Nanobody variants against a Caulobacter DUF6883 domain-containing protein

Target, the DUF6883 domain-containing protein: MKLPGGESVQIDPRKLVDYALSPTHPVGKHKARLFASRLGLTQADAPALEAALRIAAASQDATLIKSDAWGQRWQIDFMFQFGALSAMITSGWIVPADGSAVRLTSVFIARDPG

Starting nanobody binder, numbered sequentially along the chain: QVQLQESGGGLVQSGGSLRLSCAASRNISSFYSMGWYRQAPGNQRELVASITSDGSTNYVDSVKGRFTISRDIAENTVYLQMNSLNPEDTAVYYCKGYAVSGFTVDSYWGKGTQVTVSS

Computed backbone of the complex, before any changes:
């Protein structure tokens, strides 16, 4: 099953630069640490992560997590390679009920079980 | 396999202008994103401006309204027009490109060009 509207998504660059890849954000720094250690991907590499997220949204199977009056929340997991390193990425998306553009809600390195 | 070469750096007085060029050894439309980064002594390399394959641009707040990123696909060149320069813009400026194939992204850096803004 594909993400509805996945070929035309919105990715706020601040969600990448100021949160998920931010080494100083109080919560996001934990995500940023994993991106750096697992992929060598830092805040300056936000364009690389954005490119992968756009491809994933347009092409990968997605899982519907929740549906309510405000819209649908979807998850896409994909294997991402940055240079010589690779890691599984988990991404969250919202398909708003009002028909506005699908947008990224979360992104992080998928954790190993244990 | 991909080479990026910057030019156009130099010494300029405060309030002046420079245009940086980044020539690529392959078709620049094949990059998802190309951009300019800068590094002052003692600091980390930071994004200045970027342009994506669809022509969309992004700028760090400190350069908005003063710097313009552009590209010439026929010449395989990305430009940074820098106006109203001040001493805080002094840095080595690097060109960077991100090449995408499926879920694989490779990055390529240029060698850098020095920009020095005197008071």
């Amino acid at each position: 099953m594909k993400l509805p509207g996945g070929e035309s998504v919105q990715i706020d660059p601040r969600k990448l630069v100021d949160y998920a890849l931010s080494p100083t954000h109080p919560v996001g720094k934990h995500k940023a640490r994993l991106f750096a250690s697992r992929l060598g991907l830092t805040q300056a590499d936000a364009p690389a992560l954005e490119a992968a997220l756009r491809i994933a949204a347009a092409s990968q199977d997605a899982t519907l997590i929740k549906s309510d009056a405000w819209g649908q929340r979807w998850q896409i997991d994909f294997m991402f390679q940055f240079g010589a390193l690779s890691a599984m990425i988990t991404s969250g998306w919202i398909v708003p009920a009002d028909g506005s553009a699908v947008r990224l809600t979360s992104v992080f390195i998928a954790r190993d079980p244990g | 396999q991909v080479q990026l070469q910057e030019s156009g750096g130099g010494l300029v007085q405060s309030g002046g202008s420079l245009r940086l060029s980044c020539a690529a050894s392959r078709n620049i439309s094949s990059f998802y994103s190309m951009g300019w980064y800068r590094q002052a002594p003692g600091n980390q390399r930071e994004l200045v401006a970027s342009i994506t394959s669809d022509g969309s641009t992004n700028y760090v707040d400190s350069v908005k309204g003063r710097f313009t990123i552009s590209r010439d696909i026929a010449e395989n060149t990305v430009y940074l027009q820098m106006n109203s320069l001040n001493p805080e813009d002094t840095a080595v400026y690097y060109c960077k490109g991100y090449a995408v194939s499926g879920f694989t992204v490779d990055s390529y850096w240029g060698k850098g060009t020095q920009v020095t803004v005197s008071s």

All structures and binding outcomes here are computed predictions, and none has been measured.

1. Problem: In the starting design, our current lead, binder K96 in CDR3 forms a salt bridge with target D45, and binder G102 grazes target I55. If we swap in K96E/G102A, is the binder predicted to hold on any differently? Solution: Yes, its predicted hold is far weaker, and no reliable pose emerges. Glutamate probably turns attraction to D45 into repulsion, although losing glycine's flexibility could also matter. The lead stands.

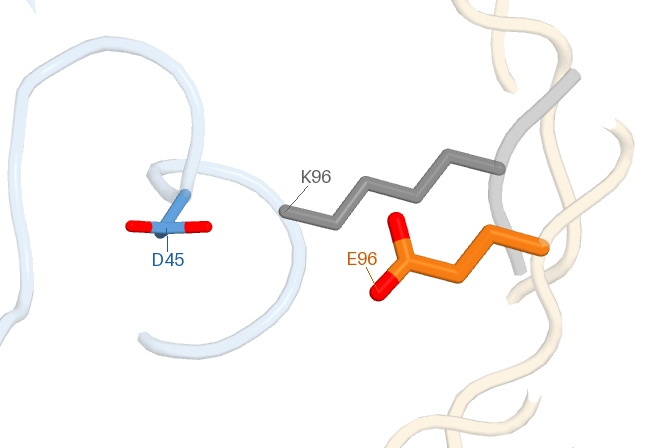
K96E beside target D45, with the old side chain gray, the new one orange and target residues blue. In every panel, a dashed line is a polar contact in that particular model; the text goes by what most predictions agree on, which may be fewer bonds.

2. Problem: Binder Y32 in CDR1 hydrogen-bonds to target E50 and R54 and lies against both and A51. Binder Y98 in CDR3 hydrogen-bonds to target D45 and the A44 backbone, and rests on D45, P47, A48 and F82. Would Y32M/Y98R be worth keeping for predicted binding? Solution: No, predicted binding declines sharply, and the binder cannot be placed with confidence. Both rings disappear, and a charged arginine may suit the largely nonpolar patch under position 98 poorly.

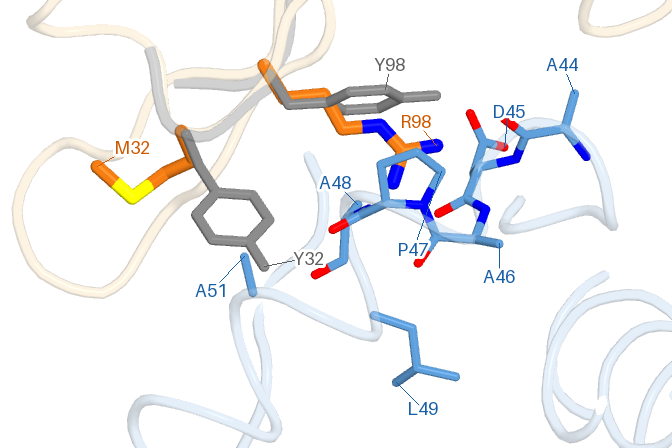
Y32M/Y98R near target A44, D45, P47, A48 and A51, with the two designs superimposed.

3. Problem: Binder F103 nestles against target I55, A56, Q60 and F78 and pairs its backbone with Q81, which binder T104 also touches. True or false: with F103I/T104Y, predicted binding falls below the current lead's. Solution: True, and by a wide margin, with no dependable pose. Branched isoleucine may not fill the space a flat ring occupies, or tyrosine may crowd Q81.

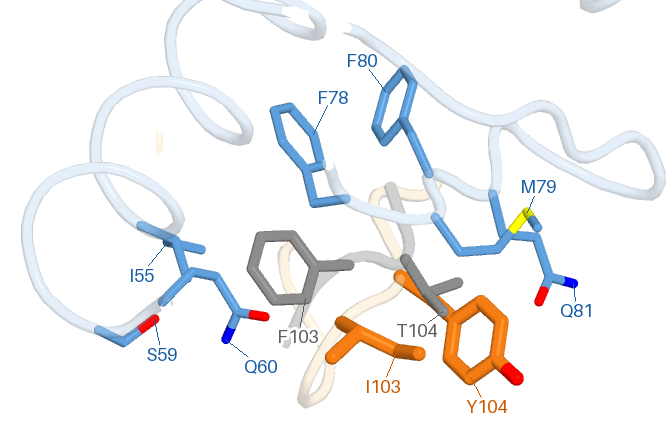
F103I/T104Y near target I55, Q60, F78 and Q81, with the two designs superimposed.

4. Problem: Binder Y32 engages target E50, A51 and R54, while binder S33 only brushes target P47. How does Y32M/S33K stack up against the current lead on predicted binding? Solution: Far behind it, with no trustworthy placement. Y32M is common to two poor variants, so losing the tyrosine is a plausible cause, but lysine could also be unwelcome beside the nonpolar proline ring.

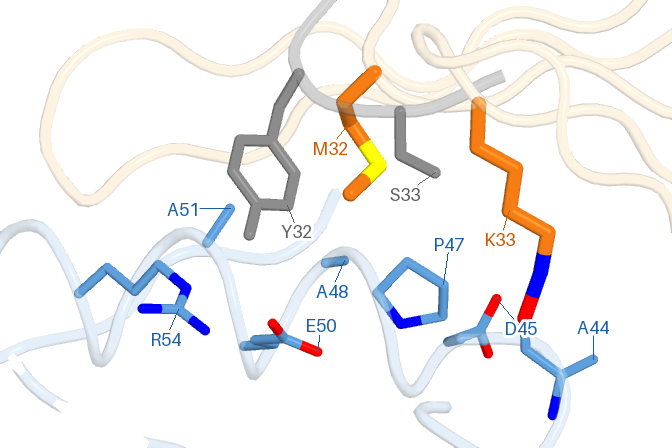
Y32M/S33K with target residues including P47, E50, A51 and R54.

5. Problem: Binder K96 pairs with target D45, and binder G102 sits at the edge of target I55. Is K96F/G102F predicted to be a help, a hindrance or neither? Solution: A major hindrance in the prediction, which settles on no clear pose. Phenylalanine cannot form the salt bridge, and a large ring in place of glycine may distort the loop. Either could be responsible.

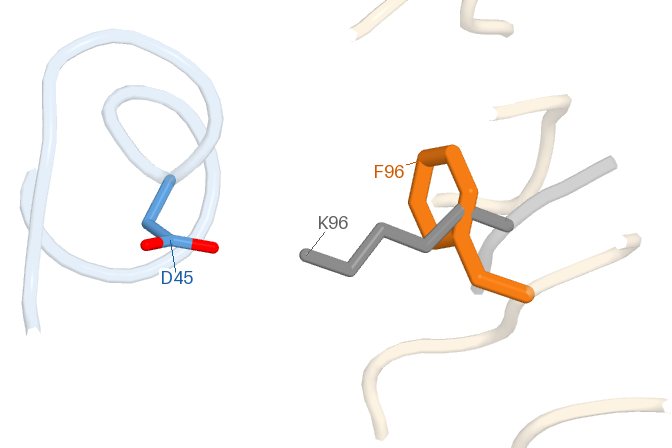
K96F beside target D45.

6. Problem: Binder Y98 covers target A44, D45, P47, A48 and F82, and binder F103 meets target I55, A56, Q60, F78 and Q81. Does swapping in Y98D/F103N alter the modelled grip? Solution: Yes, the modelled grip is much weaker and the pose uncertain. Small polar groups replace both rings, probably giving up hydrophobic packing, and the new aspartate would sit near the like-charged target D45.

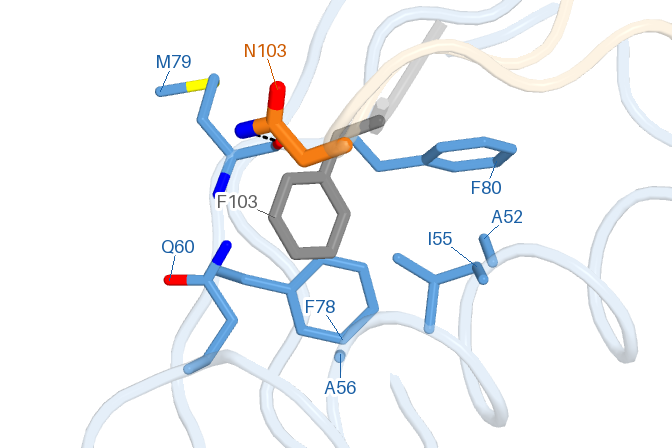
F103N with target residues including I55, A56, Q60 and F78.

7. Problem: The ring of binder F103 lies among target I55, A56, Q60 and F78, while binder D106 has only glancing contact with target G83. Would F103Y/D106G be worth adopting for predicted binding? Solution: No, predicted binding drops steeply, and no convincing complex forms. The site may lack room or a partner for the added hydroxyl, but glycine could equally loosen CDR3.

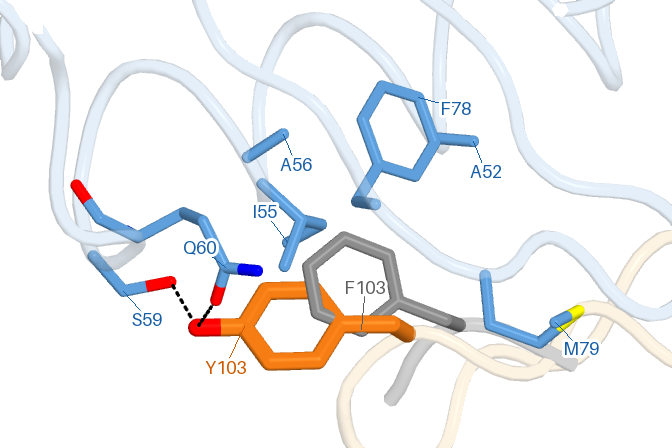
F103Y with target residues including A52, I55, Q60 and F78.

8. Problem: Binder M34 makes no steady target contact. Binder Y98 hydrogen-bonds to target A44 and D45 and leans on D45, P47, A48 and F82. True or false: with M34I/Y98F, predicted binding falls below the current lead's. Solution: False; it is predicted to bind better, and this variant becomes the current lead. F98 still rests on target D45, P47 and A48, without the hydrogen bonds or the F82 contact. Alongside the arginine and aspartate variants, this suggests the ring matters more than its hydroxyl. I34 also stays off the target, though it could contribute by influencing CDR1's shape.

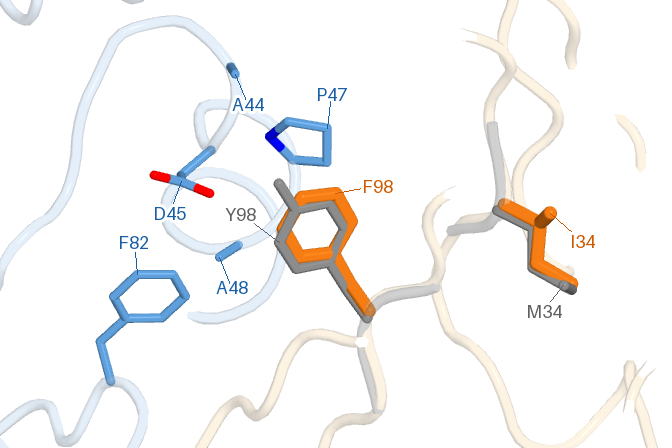
M34I/Y98F with target A44, D45, P47, A48 and F82.

9. Problem: Binder S33 just reaches target P47, and binder S101 has no lasting target contact. How does S33L/S101N compare with the current lead on predicted binding? Solution: It comes out ahead in the prediction and takes over as the lead. L33 now sits against target P47 and binder F103 gains contact with target A52, although binder Y32 loses its hydrogen bond to target E50. Leucine's nonpolar fit with proline is a likely reason. N101 remains clear of the target, but an indirect contribution cannot be excluded.

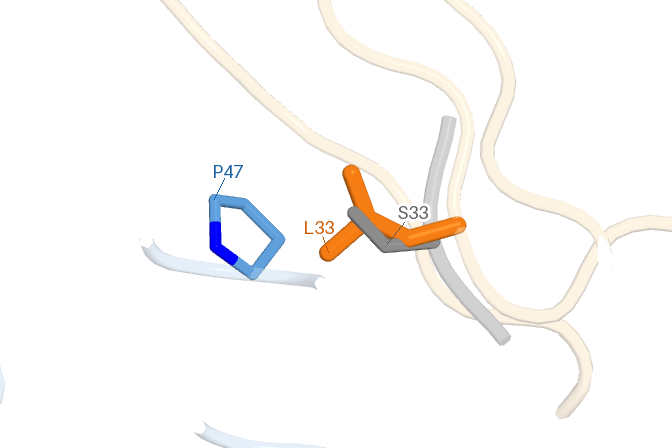
S33L beside target P47.

10. Problem: Binder F103 now touches target A52, I55, A56, Q60 and F78 and pairs its backbone with Q81. Binder S107 rests on target F82. What is your verdict on F103K/S107N for predicted binding: help, hindrance or neither? Solution: A severe predicted hindrance, leaving no credible pose. Burying lysine's charge in a mostly hydrophobic site is probably costly, though S107N may share the blame.

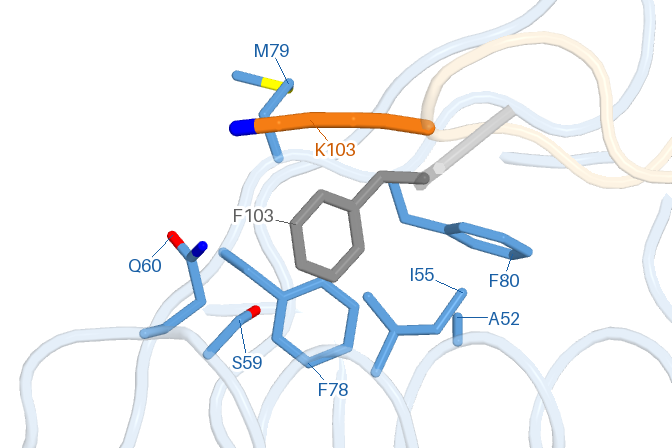
F103K near target A52, I55, Q60 and F78, with the two designs superimposed.

11. Problem: Binder V100 touches target A51. Binder V105 fits against target A48, F80 and F82, with backbone hydrogen bonds to Q81 and G83. If we swap in V100I/V105L, is the hold expected to differ? Solution: Yes, it is expected to be far weaker. The binder adopts a different pose, with I100 on target P13, R14 and V17, and L105 on target P13, A46 and P47. The original fit may be too snug for even modestly larger side chains at one or both positions.

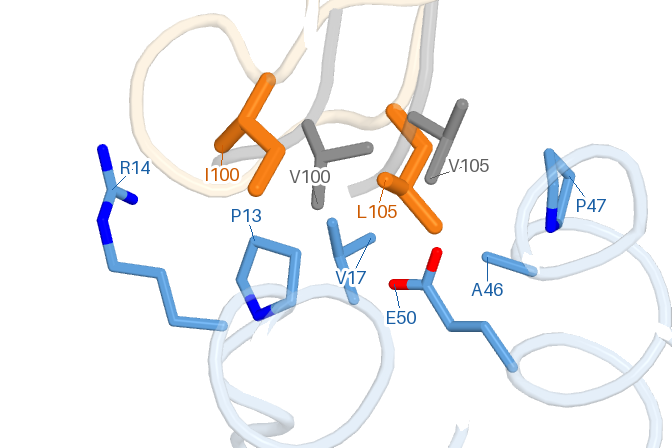
V100I/V105L near target P13, R14, V17, A46 and P47, with the two designs superimposed.

12. Problem: Binder K96 supplies the salt bridge to target D45, and binder V100 lies on target A51. Would K96R/V100Y be worth keeping for predicted binding? Solution: No, predicted binding deteriorates greatly, with no well-defined pose. Preserving the positive charge is not enough in this pair. Arginine's broader tip may fit badly, or tyrosine may be too bulky against the target helix.

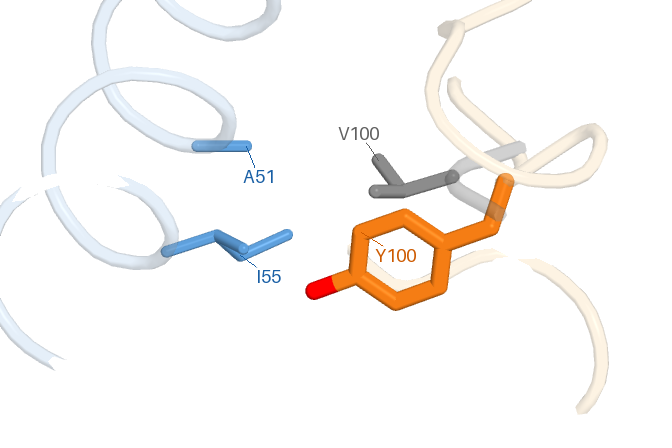
V100Y near target A51 and I55, with the two designs superimposed.

13. Problem: Neither binder S30 in CDR1 nor binder A99 in CDR3 touches the target consistently. True or false: with S30D/A99L, predicted binding falls below the current lead's. Solution: False; predicted binding improves, making this variant the current lead. Neither new residue makes steady target contact, so the contacts do not explain the gain. An effect on loop shape is possible.

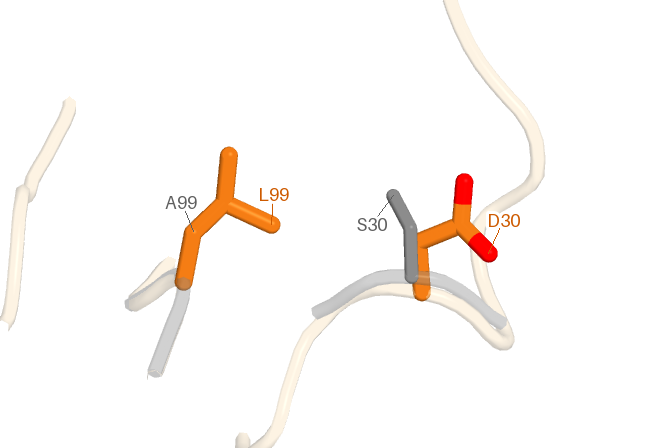
S30D/A99L, with no target residue close enough to be drawn.

14. Problem: In the current lead, binder Y32 rests on target A51 and binder T104 on target Q81. Where does Y32V/T104V stand against that lead on predicted binding? Solution: Far behind it. V32 contacts target P47 and A48 instead, V104 stays on Q81, and binder F98 gains target F82. However, binder framework residue Y37 loses its packing and hydrogen bond with target A44, and the salt bridge from binder K96 to target D45 breaks. Removing the ring at 32 may let the binder shift away from these anchors, though T104V is not ruled out.

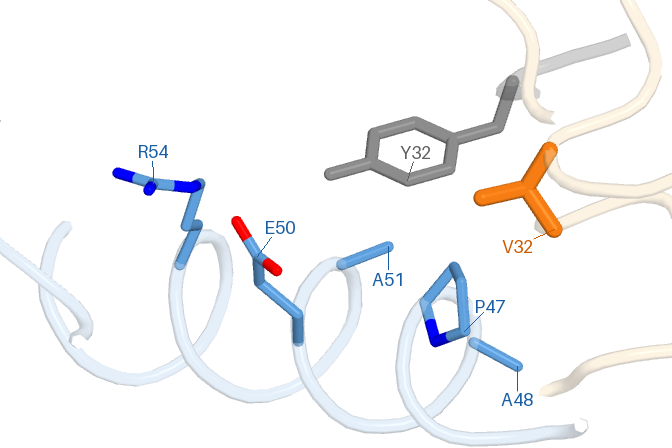
Y32V with target P47, A48, E50, A51 and R54.

15. Problem: Binder L33 lies against target P47, and binder S107 against target F82. Would you call L33F/S107N a help, a hindrance or neither for predicted binding? Solution: A large predicted hindrance. Both new residues keep those partners, while binder F98 picks up target F82 and binder V100 loses target A51. The extra bulk may nudge the loops out of place, but these small contact differences do not clearly account for such a drop.

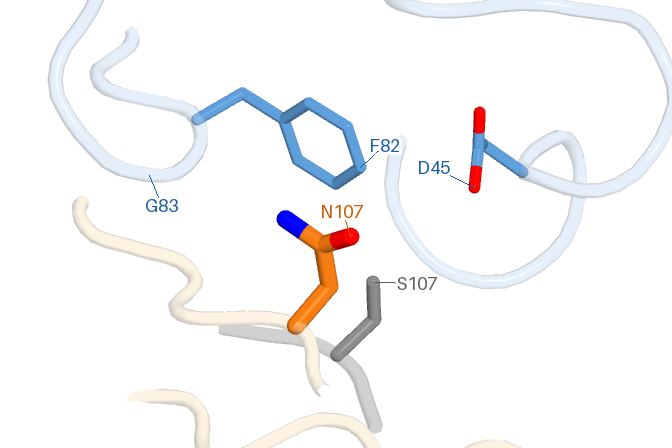
S107N with target D45, F82 and G83.

16. Problem: Binder L33 covers target P47, while binder V105 tucks against target A48, F80 and F82 and bonds through its backbone to Q81 and G83. Does swapping in L33D/V105H alter the predicted hold? Solution: Yes, the predicted hold weakens drastically, and the pose is unresolved. Aspartate puts a charge beside proline, and histidine brings a larger, polar ring to a hydrophobic site. Both are plausible causes.

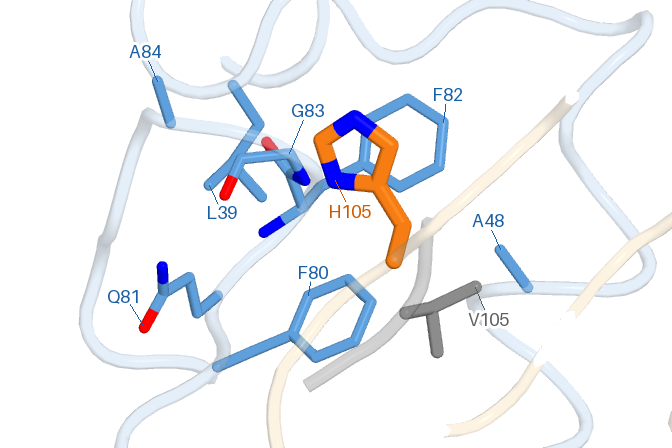
V105H near target A48, F80, Q81, F82 and G83, with the two designs superimposed.

The best design overall is variant 13, which carries S30D/S33L/M34I/Y98F/A99L/S101N. It has a confidently modelled interface and is predicted to bind far better than the starting design.

Final sequence: QVQLQESGGGLVQSGGSLRLSCAASRNISDFYLIGWYRQAPGNQRELVASITSDGSTNYVDSVKGRFTISRDIAENTVYLQMNSLNPEDTAVYYCKGFLVNGFTVDSYWGKGTQVTVSS

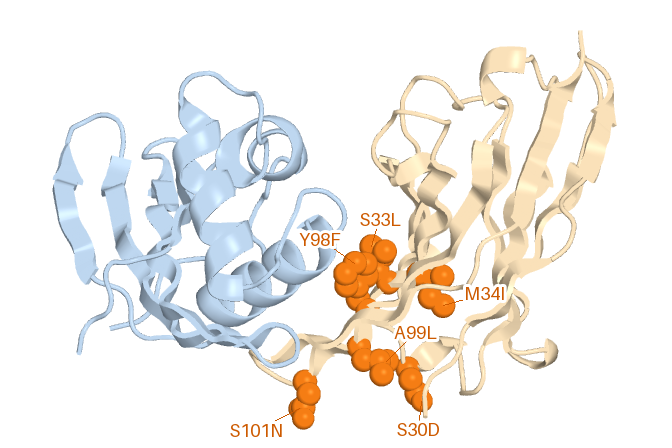
The whole final complex, with the target pale blue, the binder pale orange and side chains that differ from the start as orange spheres.

For this target, the predictions favor closely fitted nonpolar side chains and a pairing of backbones. Binder F103 fills the site formed by target A52, I55, A56, Q60 and F78, and compact V105 meets target A48, F80 and F82. Their backbones bond to target Q81 and, for V105, G83, with binder T104 and S107 resting on target Q81 and F82. Along the target helix, the favored binder residues are phenylalanine at 98 over P47 and A48, leucine at 33 on P47, and tyrosine at 32 and valine at 100 on A51. On the target loop, binder K96 supplies a positive charge for D45, Y37 hydrogen-bonds to the A44 backbone, and W109 lies against A44.

The predictions disfavor variants that replace binder Y32, K96 or F103, put charge at 33 or 98, or enlarge L33, V100, G102, T104, V105 or S107. Because every change is tested in a pair, these preferences are inferences rather than isolated effects. Positions without steady target contact also deserve attention, since S30D/A99L improves predicted binding without adding any.